The target is a phage tail assembly chaperone protein: MTKFESGLGNDNEVSDELYLVRMRYWRDTELARTDWTQVADAPVDQVAWATYRQALRDLPASNSDPRKIELPIAP

The starting binder is a nanobody: QVQLQESGGGLVQAGGSLRLSCAASGSISSISERGWYRQAPGKQRELVAAIFKNGVIAYANSVKGRFTISRDNAANTVYLQMNSLKPEDTAVYYCNVRYYLDPTSNEDYWGQGTQVTVSS

This is the structural model for those sequences.
């Protein structure tokens, strides 16, 4: 069970809309957490982090079934 | 980590109103989502309303237009205003908080519940 649908008693009652709201909330938080990797002097592999961050932005569209969306792995 | 205190339940006539409150204390700064759920006898617990830290709100279809979720961040309290109550709204109402700490885990915390009974 992904963290976006837990806490409900009936699986039929977790709408795709609510699932996606929860996922987008997490995604936006993760983008904010990783903004520092895109500063010009950041001491990290900036191409790898940019790739990860693009995968985050693409998450809602990555699968027509929101519950089959696979989360990217941070570098 | 977080403690939740519900209040405001009771007995009310159909068509009436009640306001539930859920005060939170403890580890409240990282709460991602706060919500109200209800459980009627013999039924599974179901979502009623949720409010996210960024202000996004969701309602169950059965309560939309009748119930309003709101918050007072200074008091660390979430409210559920329930108008036009029906006998089918009779249930124990639970407040809930959720954290989205990382992709592989989350934590749900629940209040003790408050009974709402709507007589016809």
């Amino acid at each position: 069970m992904t963290k976006f649908e837990s806490g409900l008693g009936n699986d039929n009652e977790v709408s795709d809309e609510l699932y996606l709201v929860r996922m987008r909330y997490w995604r936006d938080t993760e983008l904010a957490r990783t903004d520092w990797t895109q500063v010009a002097d950041a001491p990290v592999d900036q191409v790898a982090w940019a790739t990860y961050r693009q995968a985050l932005r693409d998450l809602p569209a990555s699968n027509s079934d929101p519950r089959k969306i696979e989360l990217p792995i941070a570098p | 980590q977080v403690q939740l205190q519900e209040s405001g339940g009771g007995l009310v006539q159909a068509g009436g109103s009640l306001r539930l409150s859920c005060a939170a204390s403890g580890s409240i700064s990282s709460i991602s989502e706060r919500g109200w759920y209800r459980q009627a006898p013999g039924k599974q617990r179901e979502l009623v309303a949720a409010i996210f830290k960024n202000g996004v709100i969701a309602y169950a279809n059965s309560v939309k237009g009748r119930f309003t979720i709101s918050r007072d961040n200074a008091a660390n309290t979430v409210y559920l205003q329930m108008n036009s109550l029906k006998p089918e709204d009779t249930a124990v109402y639970y407040c809930n908080v959720r954290y989205y700490l990382d992709p592989t885990s989350n934590e749900d915390y629940w209040g003790q519940g408050t009974q709402v009974t709507v007589s016809s």

The site centers on a target helix bearing Leu18, Val21, Arg22, Tyr25 and Trp26. The binder's CDR2 lies against it, binder Glu33 forms a salt bridge with target Arg22, and CDR3 reaches target Lys3. Numbering is sequential along each chain, not by an antibody scheme. All structures and binding effects here are predicted by computation, not measured. Each round is compared with the parent sequence, the best design so far.

## Round 1

Valine in place of Lys53 and tyrosine in place of Asn54 in CDR2, with tyrosine in place of Pro103 and tryptophan in place of Ser105 in CDR3, are computed to be unfavorable. The old residues at 53 and 54 rested on target Tyr25, and Pro103 on target Trp26 and Leu71. The variant cannot be reliably placed, so crowding by three new rings is only a guess. The parent sequence stays.

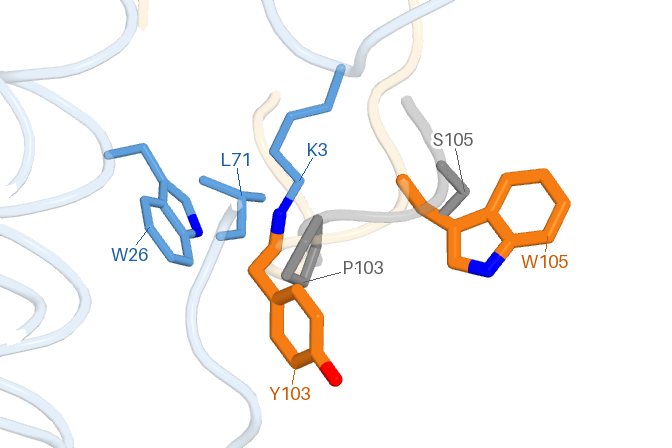
Tyr103 and Trp105 near target Lys3, Trp26 and Leu71, with old side chains gray, new ones orange and target residues blue. These views use one predicted model apiece and draw its polar contacts as dashes; some don't hold up in repeat predictions, and the text doesn't count them.

## Round 2

The calculation favors aspartate in place of CDR1's Ser32 with alanine in place of Pro103. Asp32 keeps serine's packing on target Tyr25 and adds a hydrogen bond, a natural pairing of carboxylate and phenol. Ala103 still meets target Trp26 but leaves Leu71. The new bond may explain the gain, and both replacements enter the parent sequence.

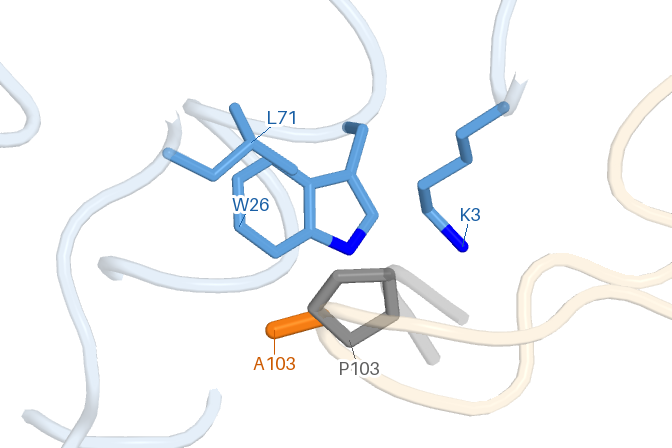
Alanine in place of Pro103, with target Lys3, Trp26 and Leu71.

## Round 3

Arginine in place of Lys53, valine in place of Ala58 and phenylalanine in place of Tyr100 are together expected to help. Arg53 adds a hydrogen bond to target Tyr25. Where alanine only grazed target Leu18, Val58 covers Glu17, Leu18 and Val21, plausibly filling a largely nonpolar patch. The ring at 100 extends its packing from target Tyr25 to Lys3 and Arg22. All three carry forward, with the credit undivided.

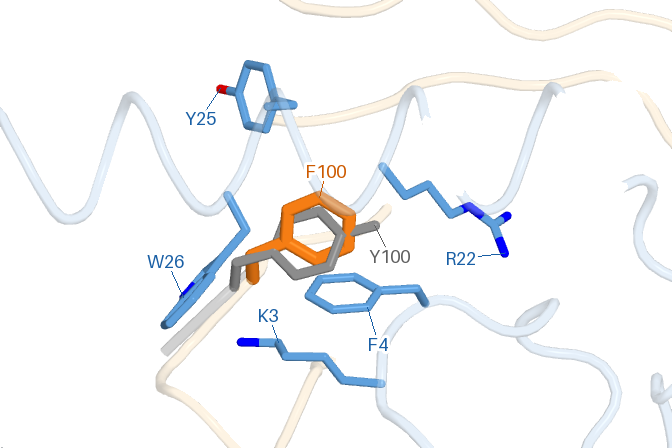
Phenylalanine in place of Tyr100, with target Lys3, Arg22, Tyr25 and Trp26.

## Round 4

Serine in place of both Asp102 and Asn106 is computed to be neutral. These CDR3 positions lose their hydrogen bonds to target Lys3, as does binder Arg98. Binder Ala103 gains a backbone bond with target Glu5, which may compensate. Neither replacement is kept.

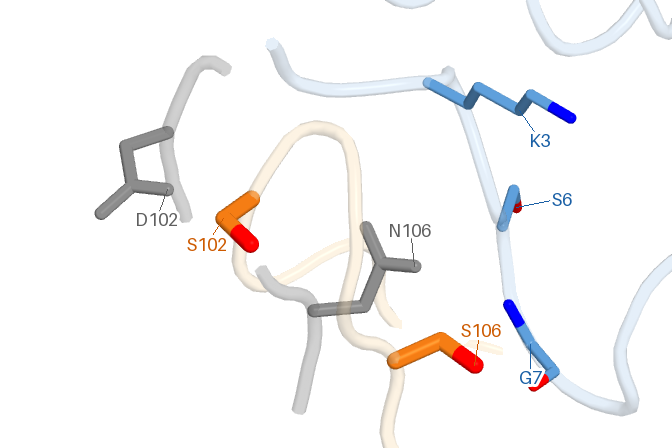
Ser102 and Ser106 near target Lys3, Ser6 and Gly7.

## Round 5

Phenylalanine in place of Val56, aspartate in place of Ala103 and glutamine in place of Asn106 leave the prediction about level. The larger CDR2 side chain spreads from target Val21 onto Arg24 and Tyr25. Asp103 trades packing on target Trp26 for a backbone bond to Lys3, while Gln106 loses its own bond there. Gains and losses may cancel, and the parent sequence stands.

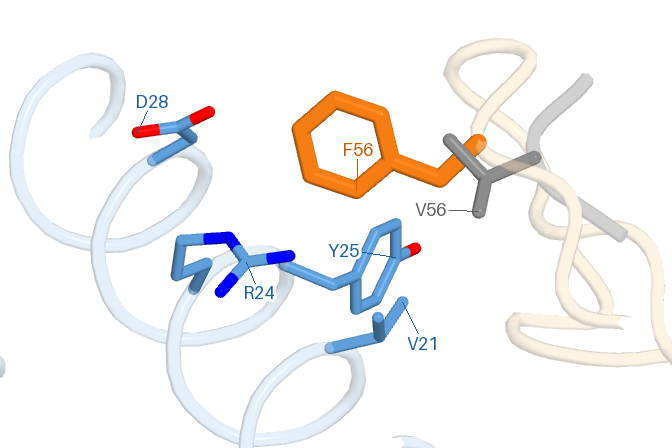
Phenylalanine in place of Val56, with target Val21, Arg24 and Tyr25.

## Round 6

Little change is expected from leucine in place of Val58 with tyrosine in place of Asp102. Leu58 holds target Glu17 and Leu18 but misses Val21, and Tyr102 gives up the bond to target Lys3. Binder Lys64 loses a salt bridge to target Glu17, while binder Asp108 gains a bond to target Gly7. The extra bulk brings no evident benefit and is dropped.

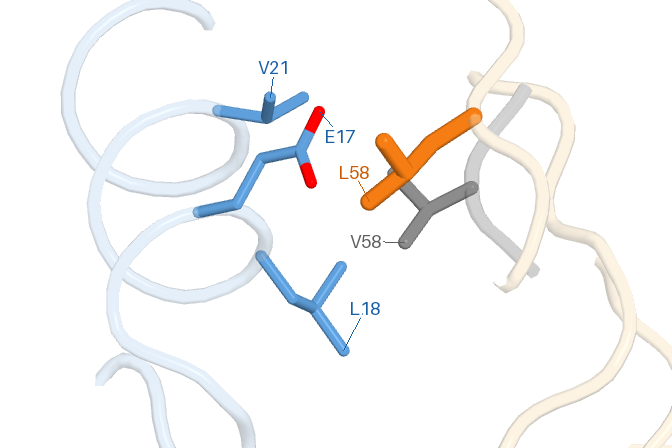
Leucine in place of Val58, with target Glu17, Leu18 and Val21.

## Round 7

Leucine in place of Asp32 and tyrosine in place of Ala103 are expected to hurt. Leucine touches target Tyr25 but cannot hydrogen-bond to it. Tyr103 lies on target Lys3 instead of Trp26, and binder Phe100 comes away from target Arg22 and Tyr25. Both designs with Tyr103 have fallen behind, suggesting poor tolerance of a ring there, though neither isolates it. The parent sequence is retained.

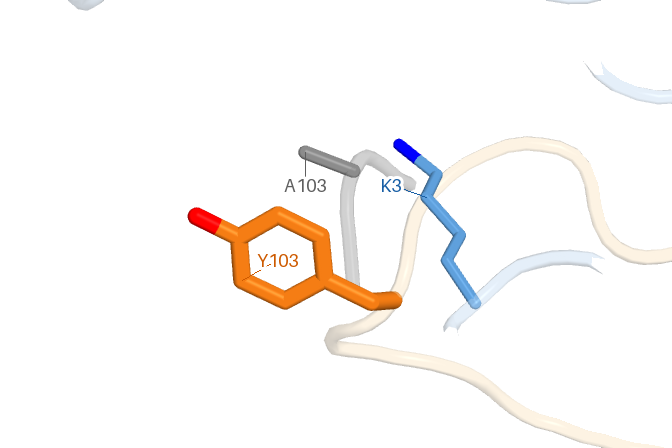
Tyrosine in place of Ala103 near target Lys3, with the old binder laid onto the new pose.

## Round 8

The calculation is indifferent to serine in place of Asn106 with tyrosine in place of Glu107. Ser106 loses the hydrogen bond and packing at target Lys3, which therefore seem dispensable. Neither residue at CDR3 position 107 holds a lasting contact. Nothing carries forward.

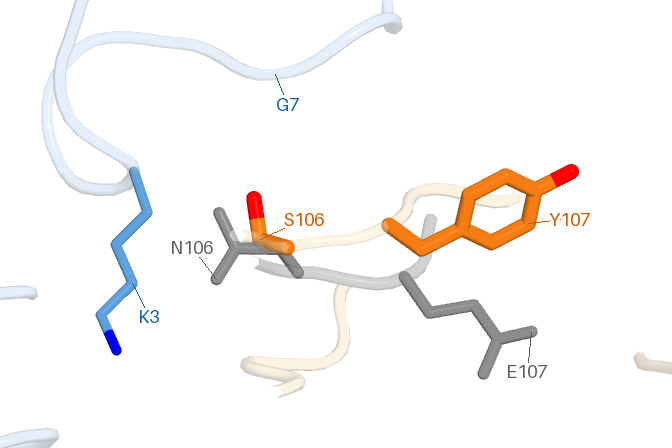
Ser106 and Tyr107, with target Lys3 and Gly7.

## Round 9

Leucine in place of Phe100 and glutamate in place of Leu101 are computed to make little difference. Leu100 keeps target Tyr25 and exchanges Lys3 and Arg22 for Trp26, so an aliphatic group can apparently serve here. Glu101, like leucine, only brushes target Lys3, forming no salt bridge. The parent sequence is unchanged.

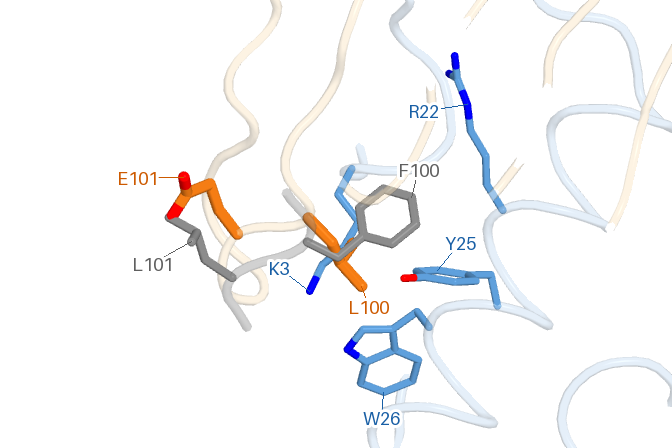
Leu100 and Glu101, with target Lys3, Arg22, Tyr25 and Trp26.

## Round 10

Tyrosine in place of Leu101 with glutamine in place of Ser105 is neither favored nor disfavored. Both old residues sit at the fringe of target Lys3. Gln105 stays there and Tyr101 makes no stable contact, so there is probably little to gain or lose. Both are set aside.

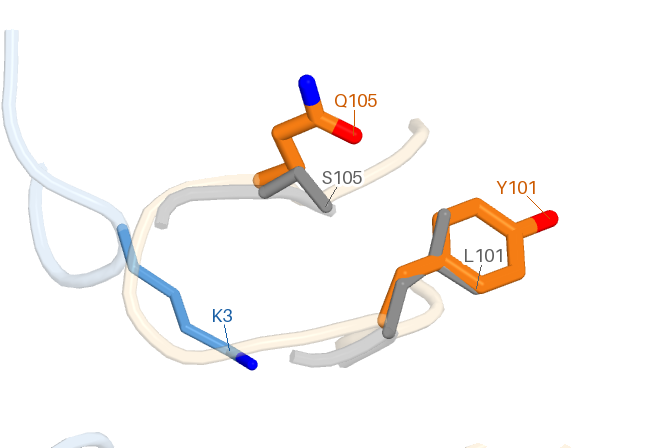
Tyr101 and Gln105 near target Lys3.

## Round 11

Isoleucine in place of Phe52 and tryptophan in place of Val58 are disfavored by the calculation. Phenylalanine spanned target Leu18, Val21, Arg22 and Tyr25, whereas isoleucine reaches only Val21 and Tyr25. Trp58 hydrogen-bonds to target Ser15 but leaves Val21. Binder Tyr37 and Lys64 also lose polar links to target Arg22 and Glu17. CDR2 probably fits the helix less closely, and the parent sequence stays.

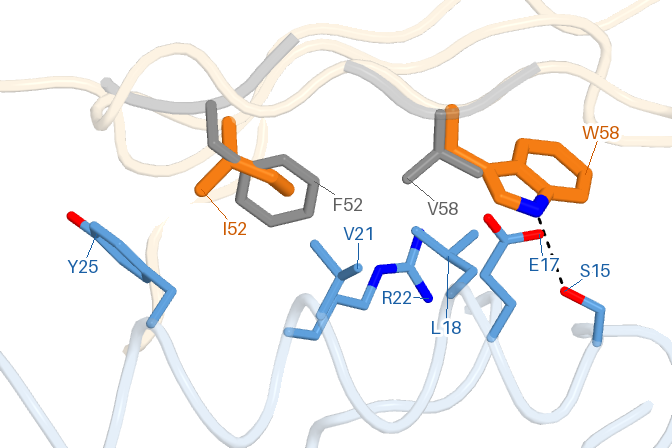
Ile52 and Trp58, with target Ser15, Leu18, Val21, Arg22 and Tyr25.

## Round 12

Asparagine in place of Asp102 with serine in place of Asn106 is expected to be neutral. Both bonds to target Lys3 disappear, while binder Arg98 settles against target Arg22. Again those bonds seem to matter little. Neither replacement is adopted.

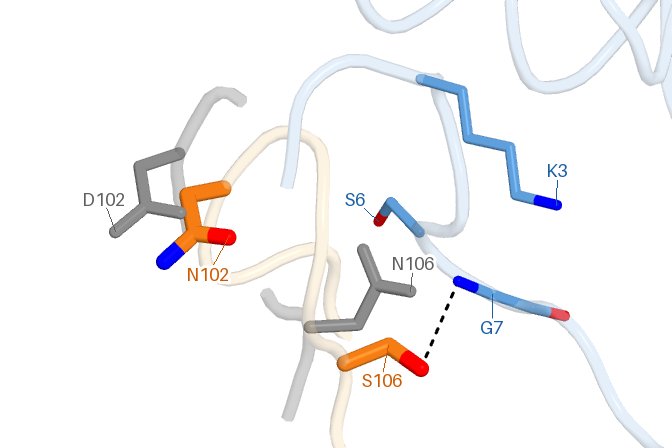
Asn102 and Ser106 near target Lys3, Ser6 and Gly7.

## Round 13

Serine in place of Asp102 and glutamine in place of Asp108 are computed to be favorable. The pose shifts, and CDR3 releases its bonds to target Lys3. Ser102 bonds through its backbone to target Ser6, and binder Ala103 pairs backbones with target Glu5. Gln108 skims target Leu8 and Gly9, much as aspartate skimmed Gly7. Ser102 brought no gain alongside Ser106 in round 4, so the benefit may depend on context or on removing the charge at 108. Both join the parent sequence.

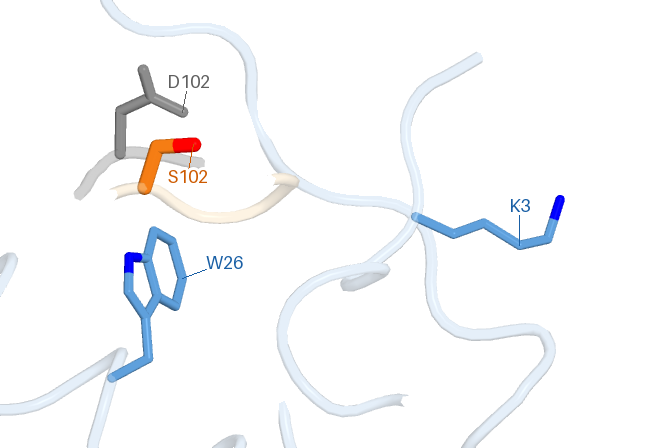
Serine in place of Asp102, with target Lys3 and Trp26.

## Round 14

Methionine in place of Asp32 with histidine in place of Ser102 is expected to hurt badly. Met32 still touches target Tyr25, but the hydrogen bonds to it from binder positions 32 and 53 both vanish. His102 loses the bond to target Ser6. Weakening two regions at once could explain the large drop, and both replacements are discarded.

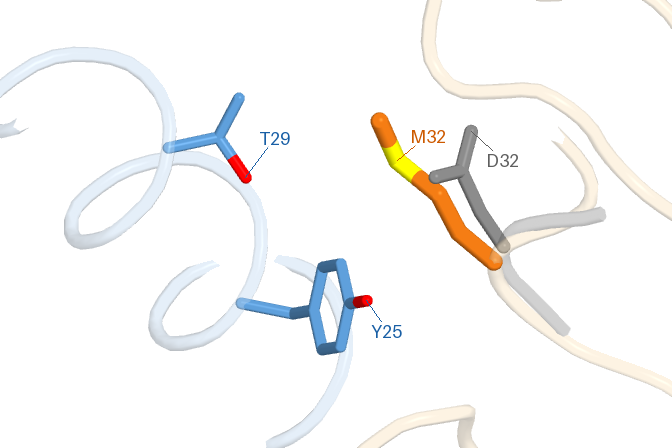
Methionine in place of Asp32, with target Tyr25 and Thr29.

## Round 15

The calculation strongly disfavors glutamine in place of Asp32, asparagine in place of Val56, tyrosine in place of Phe100 and arginine in place of Ser102. Although polar, Gln32 fails to hydrogen-bond to target Tyr25, and binder Arg53 again loses its bond too. Arg102 gives up target Ser6. Tyr100 gains a bond to target Arg22 but leaves Ser6 and Tyr25, while position 56 remains marginal at target Val21. The losses shared with round 14 suggest a common cause. The parent sequence holds.

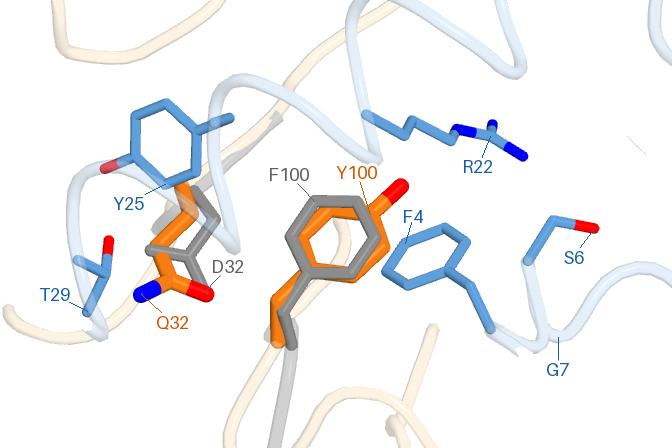
Gln32 and Tyr100, with target Ser6, Arg22 and Tyr25.

## Round 16

Isoleucine in place of both Tyr59 and Arg98, valine in place of Thr104 and lysine in place of Ser105 are expected to help. Arg98 bonded to the backbone of target Ser6 and Leu8 but held a positive charge beside target Arg22, and isoleucine may relieve that repulsion. Lys105 adds a backbone bond to target Ser6. Val104 still rests on target Glu5, and position 59 remains peripheral. In the binder's framework, Gln44 and Leu47 gain bonds to target Asn12, and Arg45 meets target Glu13. All four replacements are kept, with none singled out.

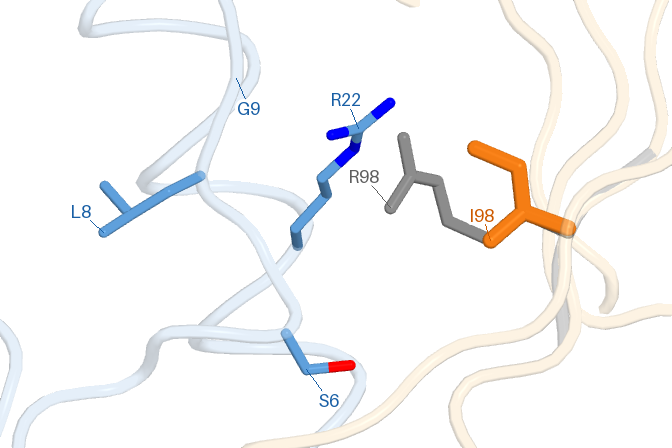
Isoleucine in place of Arg98, with target Ser6, Leu8 and Arg22.

## What the target wants

The round 16 design is the overall best, computed to be far more favorable than the start, with a confidently modelled interface.

Its sequence is: QVQLQESGGGLVQAGGSLRLSCAASGSISSIDERGWYRQAPGKQRELVAAIFRNGVIVIANSVKGRFTISRDNAANTVYLQMNSLKPEDTAVYYCNVIYFLSAVKNEQYWGQGTQVTVSS

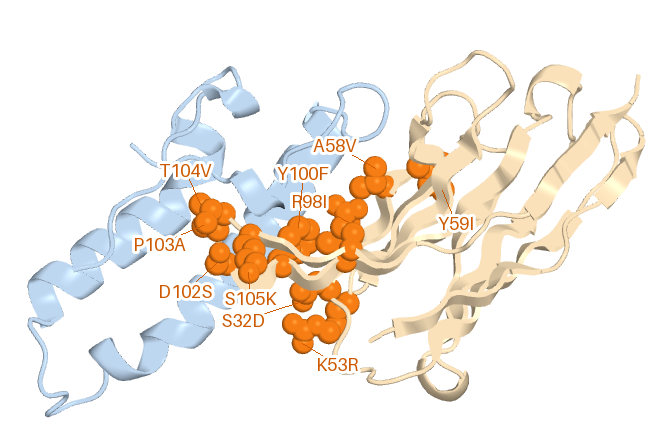
The final complex, with the target pale blue, the binder pale orange and side chains that differ from the start as orange spheres.

The predictions favor surrounding target Tyr25 with hydrogen-bonding partners, binder Asp32 and Arg53, and nonpolar side chains, a broad ring at 52 and phenylalanine or leucine at 100. Compact valine at binder position 58 suits target Leu18 and Val21. Target Arg22 pairs with acidic binder Glu33, and the best design has no competing positive charge at 98. Small residues at binder positions 102 and 103 accompany backbone bonds to target Glu5 and Ser6, while framework residues 44 to 47 hold the target's Asn12 and Glu13 loop.

The predictions argue against replacing binder Asp32 with leucine, methionine or glutamine, placing tyrosine at 103, using histidine or arginine at 102, or shrinking Phe52 while enlarging Val58. These preferences are inferred from combined replacements, so no single position's contribution is established.